A lysine on one of the target's helices offers a binder both a positive charge and a long nonpolar stem, with a valine beside it and a glutamate one turn away. The target is a peptidoglycan binding-like domain-containing protein from Labrys, possibly represented here by just one domain.

Target sequence: MVLHCRLFAGVPELEACLVNDQAHLTAGTTGHHVRLVQEALVKLGFNQIDGRDYIDGVYGASTAAAVLRYKTSRQIINRAYQSSPDNIVGKMTIKSLDTEMLARQNVPTPSML

Starting minibinder, 93 residues: MSEEKKLKELSEKELRKEINRLLISILDYADLIEEYYKKKGLKEDYNKVQELMDKILEVMNKSKGKSPEERVKMVKEFLSMFKKEYEKVKSSQ

All structures here are predictions, and every verdict on binding is computed from them, with nothing measured.

That lysine is Lys43. At the start, the binder's helix 2 crosses it, with Ile24 and Leu27 resting against it and Asp28 pairing with its charge. Helix 3 reaches the target's Arg35, Tyr54 and Ile55. A script picks mutations to the working design, the best so far. Mutated residues always belong to the binder, and the partners they touch to the target.

Round 1 makes L23Y and L27Y on helix 2. Leu23 grazes Val42, while Leu27 lies against Glu39, Lys43 and Ile55. The variant is predicted to bind far worse and is dropped. It has no reliable placement on the target, perhaps because two aromatic rings crowd the space between the proteins.

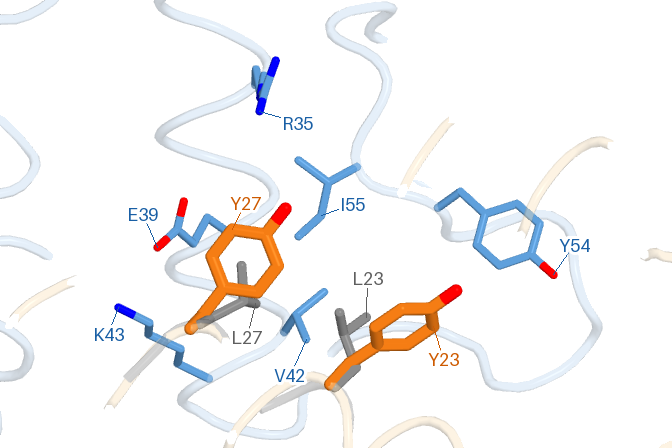
L27Y and L23Y overlaid on the earlier pose near target Glu39, Val42, Lys43 and Ile55, with old side chains gray, new ones orange and target residues blue. In every panel, a dashed line is a polar contact in that particular model; a bond that most other predictions lack is treated as absent in the text.

Round 2 combines D28Y and N61S. Asp28 forms salt bridges with Lys43 and Arg104 and a hydrogen bond with Thr109; Asn61, on helix 3, touches Tyr54. The predicted effect is strongly negative, and no dependable complex emerges. Removing an acid from between two basic groups is a plausible cause.

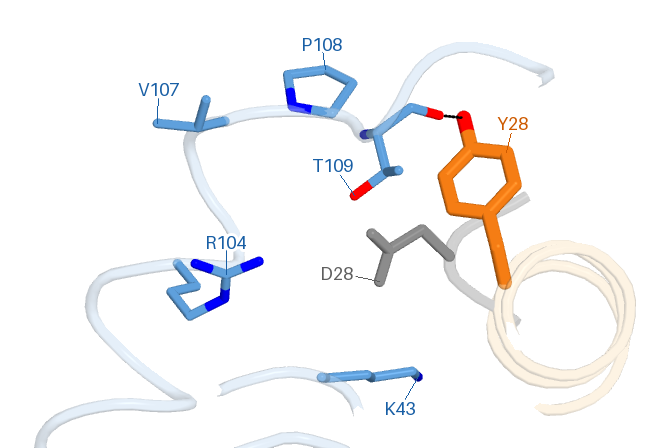
D28Y with target Lys43, Arg104 and Thr109.

Round 3 tries L27V and L32K, replacing the leucine against Glu39, Lys43 and Ile55 and another that just reaches Arg6. The pair is expected to hurt badly, leaving the binding mode uncertain. Valine may be too short to fill the space, and lysine could be repelled by Arg6.

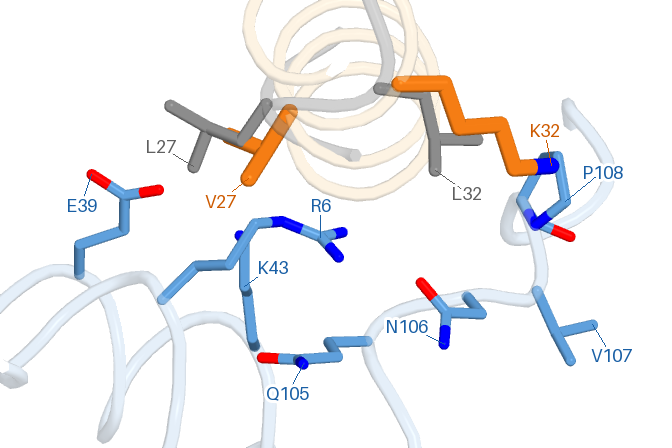
L27V and L32K overlaid on the earlier pose near target Arg6, Glu39 and Lys43.

Round 4 brings D31E and K76R. Asp31 on helix 2 pairs with Arg6, and Lys76 on helix 4 has no lasting partner. This variant is predicted to bind better and becomes the working design. Glu31 bridges to both Arg6 and Lys43, although it comes near the like-charged Glu39 and Asp28 loses its bond to Thr109. The longer acid's reach probably explains the gain, since Arg76 also makes no regular contact.

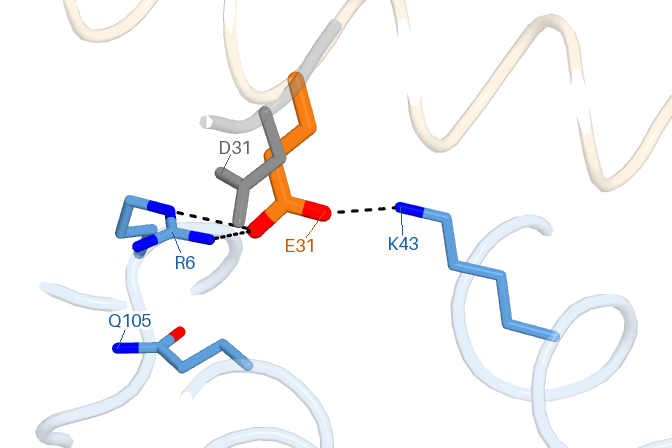
D31E with target Arg6, Lys43 and Gln105.

Round 5 makes L23I, I24V and Y29R, all on helix 2. Leu23 brushes Val42 and Ile55, Ile24 rests on Val42, and Tyr29 on Met112. Predicted binding is about unchanged, so the working design stays. Ile23 falls out of contact, Val24 touches Val42 and Lys43, and Arg29 adds hydrogen bonding to Ser111 while staying on Met112. Small gains and losses may cancel.

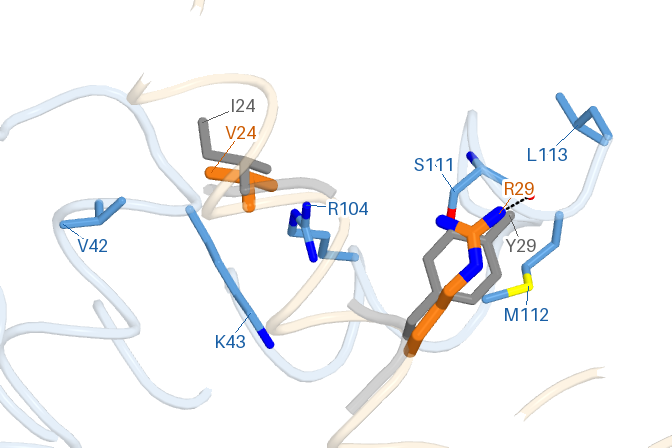
I24V and Y29R with target Val42, Lys43, Ser111 and Met112.

Round 6 introduces S25Q, L27K and K83F. Ser25 and helix 4's Lys83 hydrogen-bond to the backbone of Ser111 and Leu113, respectively, and Leu27 contacts Glu39 and Ile55. By the model, the variant is much less likely to bind, and its position is unresolved. A charge at 27 may be costly to bury even near Glu39, though the other mutations could also matter.

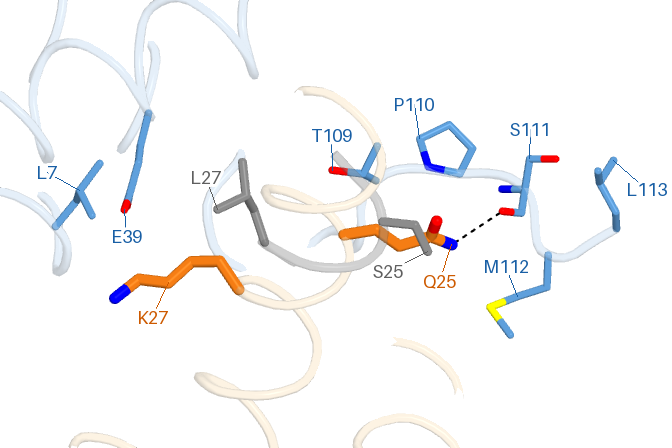
L27K and S25Q with target Glu39, Ser111, Met112 and Leu113.

Round 7 tests N20E, D28P and E31S. Asn20 hydrogen-bonds to Asn47, Asp28 pairs with Lys43 and Arg104, and Glu31 with Arg6 and Lys43. Together these are expected to hurt severely, and no credible arrangement is found. Both acidic partners of Lys43 are gone, and proline probably disturbs helix 2 as well.

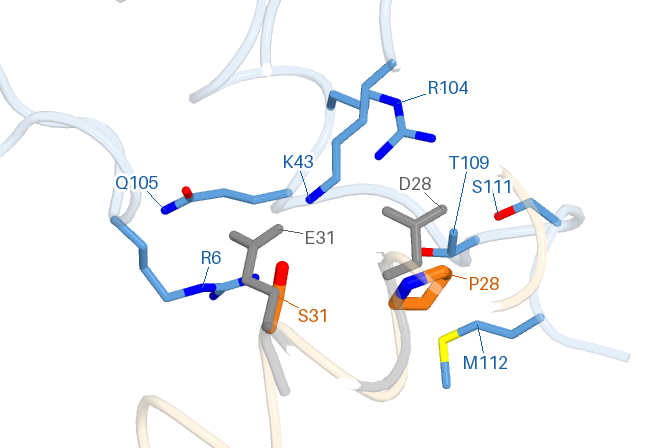
D28P and E31S overlaid on the earlier pose near target Arg6, Lys43 and Arg104.

Round 8 spreads K17F, N61L and Y86Q over three helices. Lys17 lies on Ile49, Asn61 skims Ile55 and Asp56, and Tyr86 lies on Met112. The predicted effect is negative. Leu61 meets Asp56, but Phe17 finds no regular partner, Gln86 hardly reaches Met112, and the binder's Ser25 and Asp28 lose their bonds to Ser111. These losses seem to outweigh a new salt bridge from binder Arg71 to Asp53.

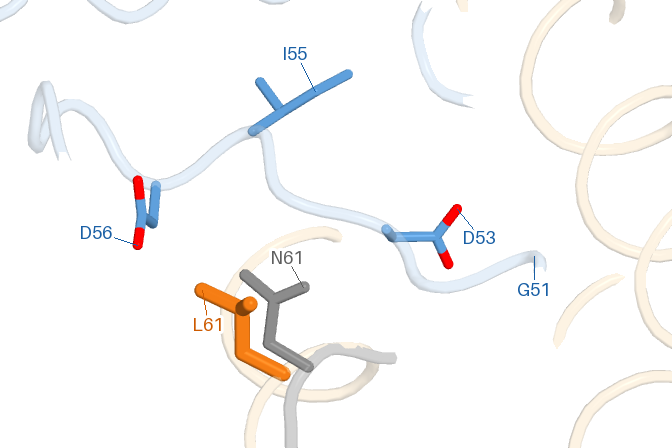
N61L with target Gly51, Asp53, Ile55 and Asp56.

Round 9 pairs L27Q with N61S. Leu27 sits against Glu39 and Ile55, and Asn61 lightly touches Ile55 and Asp56. Binding is predicted to be far worse, with no trustworthy complex. A polar amide probably suits Leu27's place poorly, but N61S was also present in round 2 and cannot be cleared.

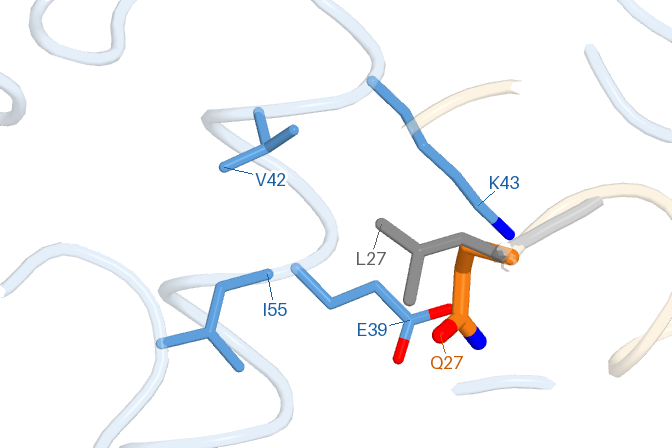
L27Q overlaid on the earlier pose near target Glu39, Val42, Lys43 and Ile55.

Round 10 makes L23V and E35M on helix 2, where Leu23 grazes Val42 and Ile55 and Glu35 leans on Arg6. The model rates this variant less likely to bind. Met35 still lies on Arg6 and binder Arg16 gains a bond to the Asp50 backbone, but Val23 loses touch with the target. Since Ile23 did the same with no net penalty, the contacts leave the decline unexplained.

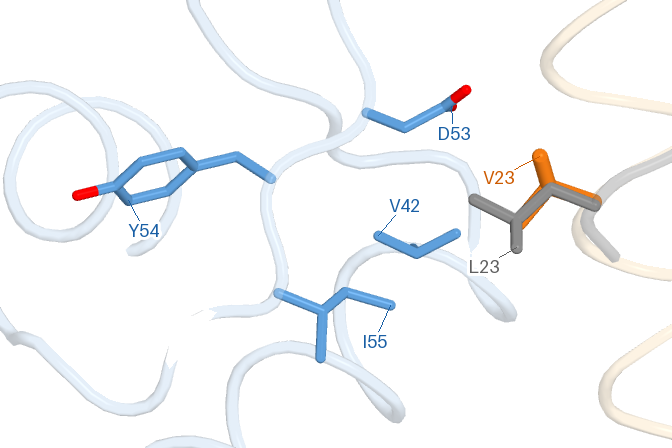
L23V with target Val42, Tyr54 and Ile55.

Round 11 applies N20R, L57F and N61D. Asn20 bonds to Asn47; on helix 3, Leu57 rests on Ile55 and Asn61 skims Ile55 and Asp56. The set is expected to help, and all three are carried forward. Arg20 hydrogen-bonds to the backbone of Val42 and Asn47 and lies along Ile49. Phe57 covers Ile49, Arg52 and Ile55, while Asp61 only brushes Gly51 and Arg52. The binder's Leu23, Ile24 and Leu27 now reach Ile49 too, so a nonpolar cluster around this loop residue may underlie the gain.

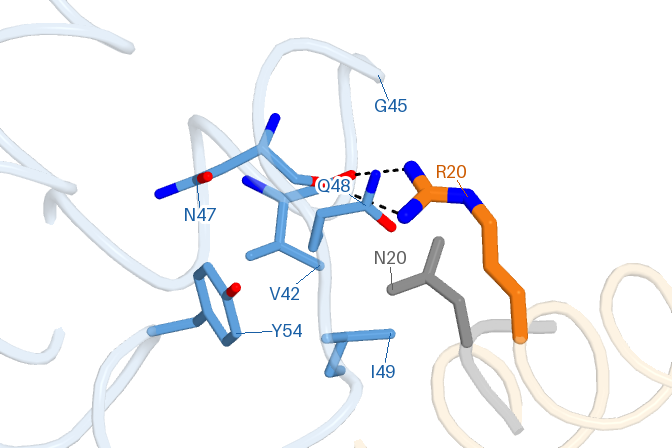
N20R with target Val42, Asn47 and Ile49.

Round 12 tries E18L and D61N. Glu18 on helix 2 has no regular partner, and Asp61 brushes Gly51 and Arg52. The variant is predicted to bind worse. Leu18 just reaches Met112 and Leu113, Asn61 stays in light contact with the loop, and binder Ile24 leaves Ile49. Losing a negative charge near Arg52 may contribute, though such faint contacts settle little.

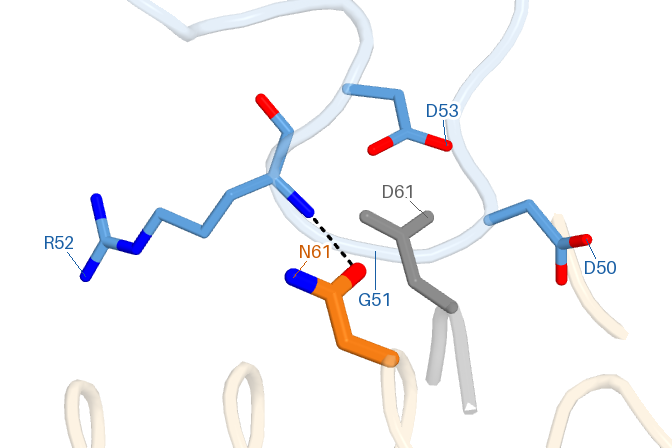
D61N with target Asp50, Gly51, Arg52 and Asp53.

Round 13 changes neighbours with L27A and D28N. Leu27 contacts Glu39, Lys43 and Ile49, and Asp28 bridges Lys43 and Arg104. A large negative effect is predicted, and the binder finds no convincing position. Alanine presumably leaves a gap, while asparagine keeps aspartate's shape but lacks its charge.

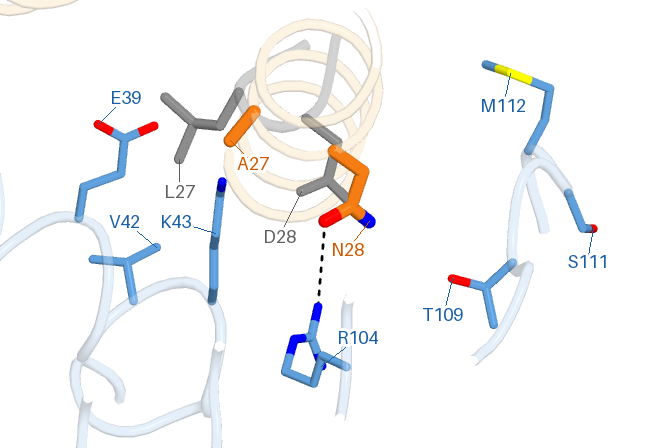
L27A and D28N with target Glu39, Lys43 and Arg104.

Round 14 makes Y46N and F57M on helix 3. Tyr46 grazes His32, and Phe57 covers Ile49, Arg52 and Ile55. These mutations are expected to hurt a great deal. The binder shifts: Asn46 is out of contact, Met57 moves to Tyr54, and Arg20 loses its bond to the Asn47 backbone. Flexible methionine may hold the loop less well than a broad ring.

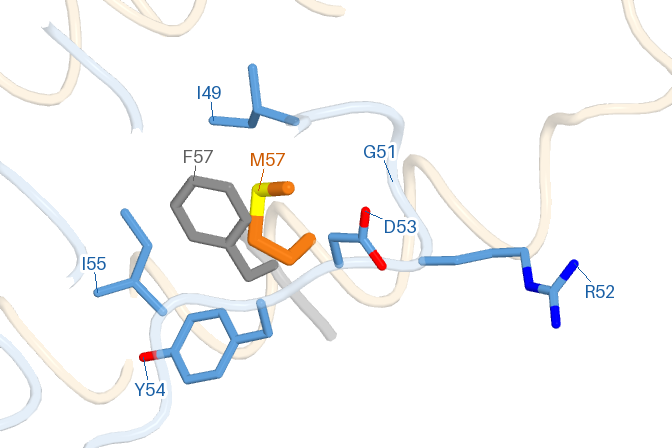
F57M with target Ile49, Arg52, Tyr54 and Ile55.

Round 15 introduces E34R and E35Y on helix 2. Glu34 has no lasting contact, while Glu35 lies against Arg6 and pairs with its charge. The variant is more likely to bind, by the model, and becomes the working design. Arg34 forms a salt bridge with Glu39, and binder Glu31 no longer sits close to that acid. Tyr35 keeps the packing on Arg6, and the backbone of binder Leu27 gains a hydrogen bond to Lys43. Better charge matching around Glu39 is a likely reason, although neither mutation is tested alone.

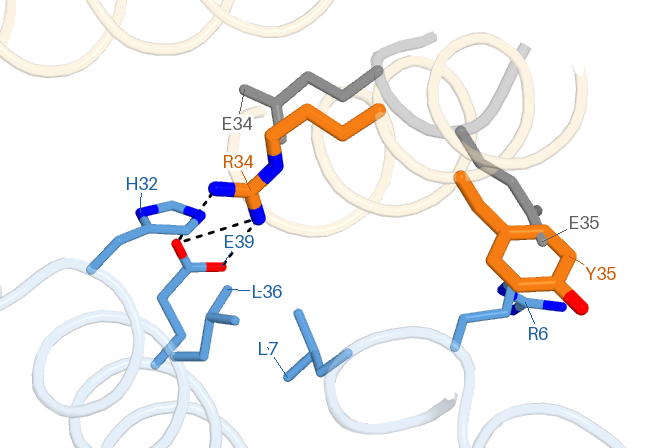
E34R and E35Y with target Arg6, Leu7 and Glu39.

Round 16 puts M53R and F57E on helix 3, where Met53 just touches Glu39 and Phe57 rests on Ile49. Much worse binding is predicted. The binder moves, Arg53 lands near the target's like-charged Arg35, and Glu57 only skims Ile55. Binder Arg20 and Leu23 also leave Ile49, suggesting that repulsion and a broken nonpolar cluster both play a part.

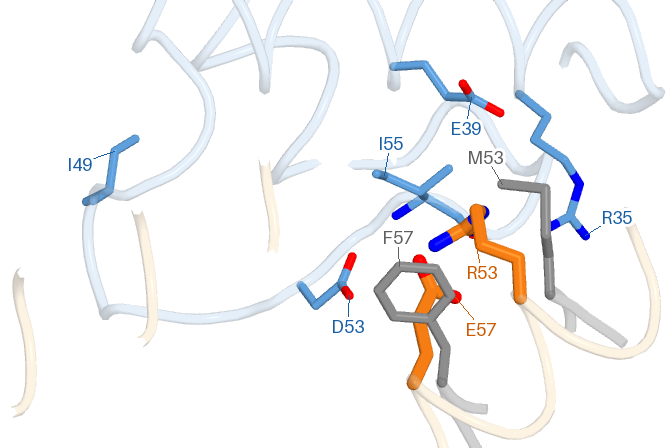
M53R and F57E with target Arg35, Glu39, Ile49 and Ile55.

Round 17 tests I24L and Q50Y. Ile24 sits on Val42, and Gln50 on helix 3 lies against His32 and Arg35. The combination is expected to hurt. Leu24 adds Lys43, and Tyr50 adds Leu36 and a backbone hydrogen bond to Arg35. However, binder Arg20 loses its bonds to the Val42 and Asn47 backbone, and Tyr46 its bond to His32. The extra packing seems to cost more valuable polar contacts.

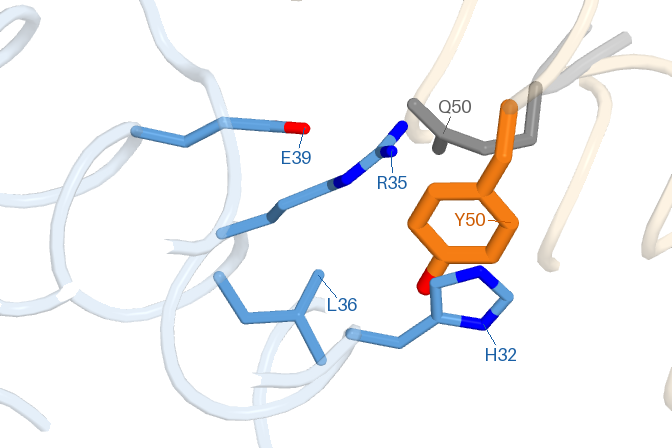
Q50Y with target His32, Arg35, Leu36 and Glu39.

Round 18 makes R20W and D28Y. Arg20 holds the backbone of Val42 and Asn47 and lies along Ile49, while Asp28 pairs with Lys43 and Arg104. By the model, binding is far less likely, and no reliable complex forms. Neither aromatic residue carries the old charge, and their bulk may also obstruct the fit.

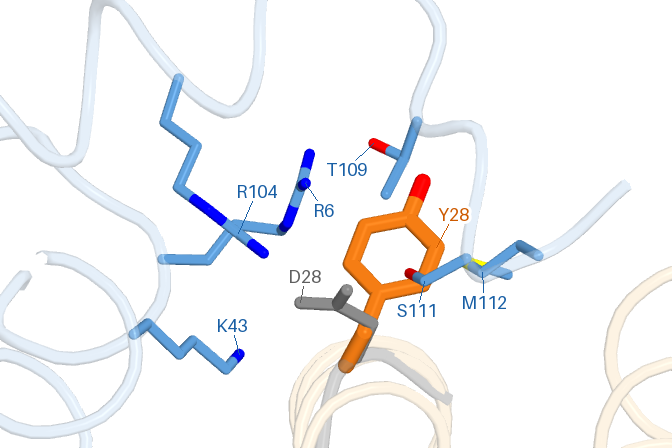
D28Y overlaid on the earlier pose near target Lys43, Arg104 and Thr109.

The best design overall comes from round 15 and carries N20R, D31E, E34R, E35Y, L57F, N61D and K76R. It is predicted to bind far better than the start, and its interface is modelled with confidence.

Final sequence: MSEEKKLKELSEKELRKEIRRLLISILDYAELIRYYYKKKGLKEDYNKVQELMDKIFEVMDKSKGKSPEERVKMVREFLSMFKKEYEKVKSSQ

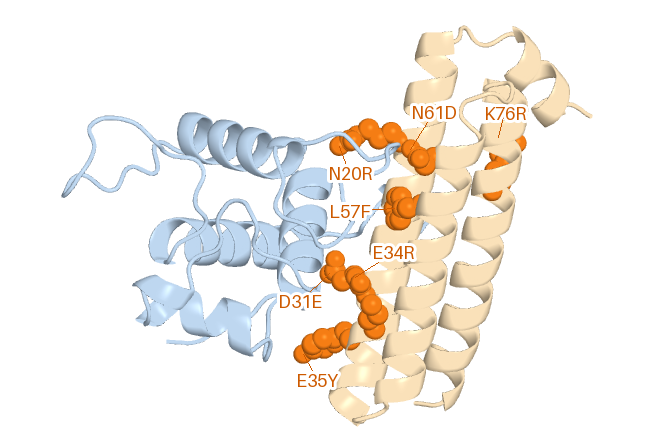
The final complex, with the target pale blue, the binder pale orange and side chains that differ from the start as orange spheres.

For this target, the predictions favor a nonpolar centre bordered by matched charges, though mutations always come in groups and individual roles are inferred. The centre is binder Leu27, against the target's Glu39, Lys43, Ile49 and Ile55, supported by aliphatic residues at 23 and 24 and a phenylalanine at 57 on Ile49. Beside it, the binder's Asp28 and Glu31 share Lys43 and reach Arg104 and Arg6, respectively. Long, basic side chains suit position 20, for the Val42 and Asn47 backbone, and position 34, for Glu39. At the edges, binder Tyr35 lies on Arg6 and binder Asp54 pairs with the target's Arg35.

The predictions argue against smaller, polar or aromatic replacements for Leu27, and against removing the acid at 28: every such variant loses a reliable pose. They also disfavor methionine or an acid at 57, a positive charge facing the target's Arg35, and added bulk that comes at the expense of Arg20's hydrogen bonds.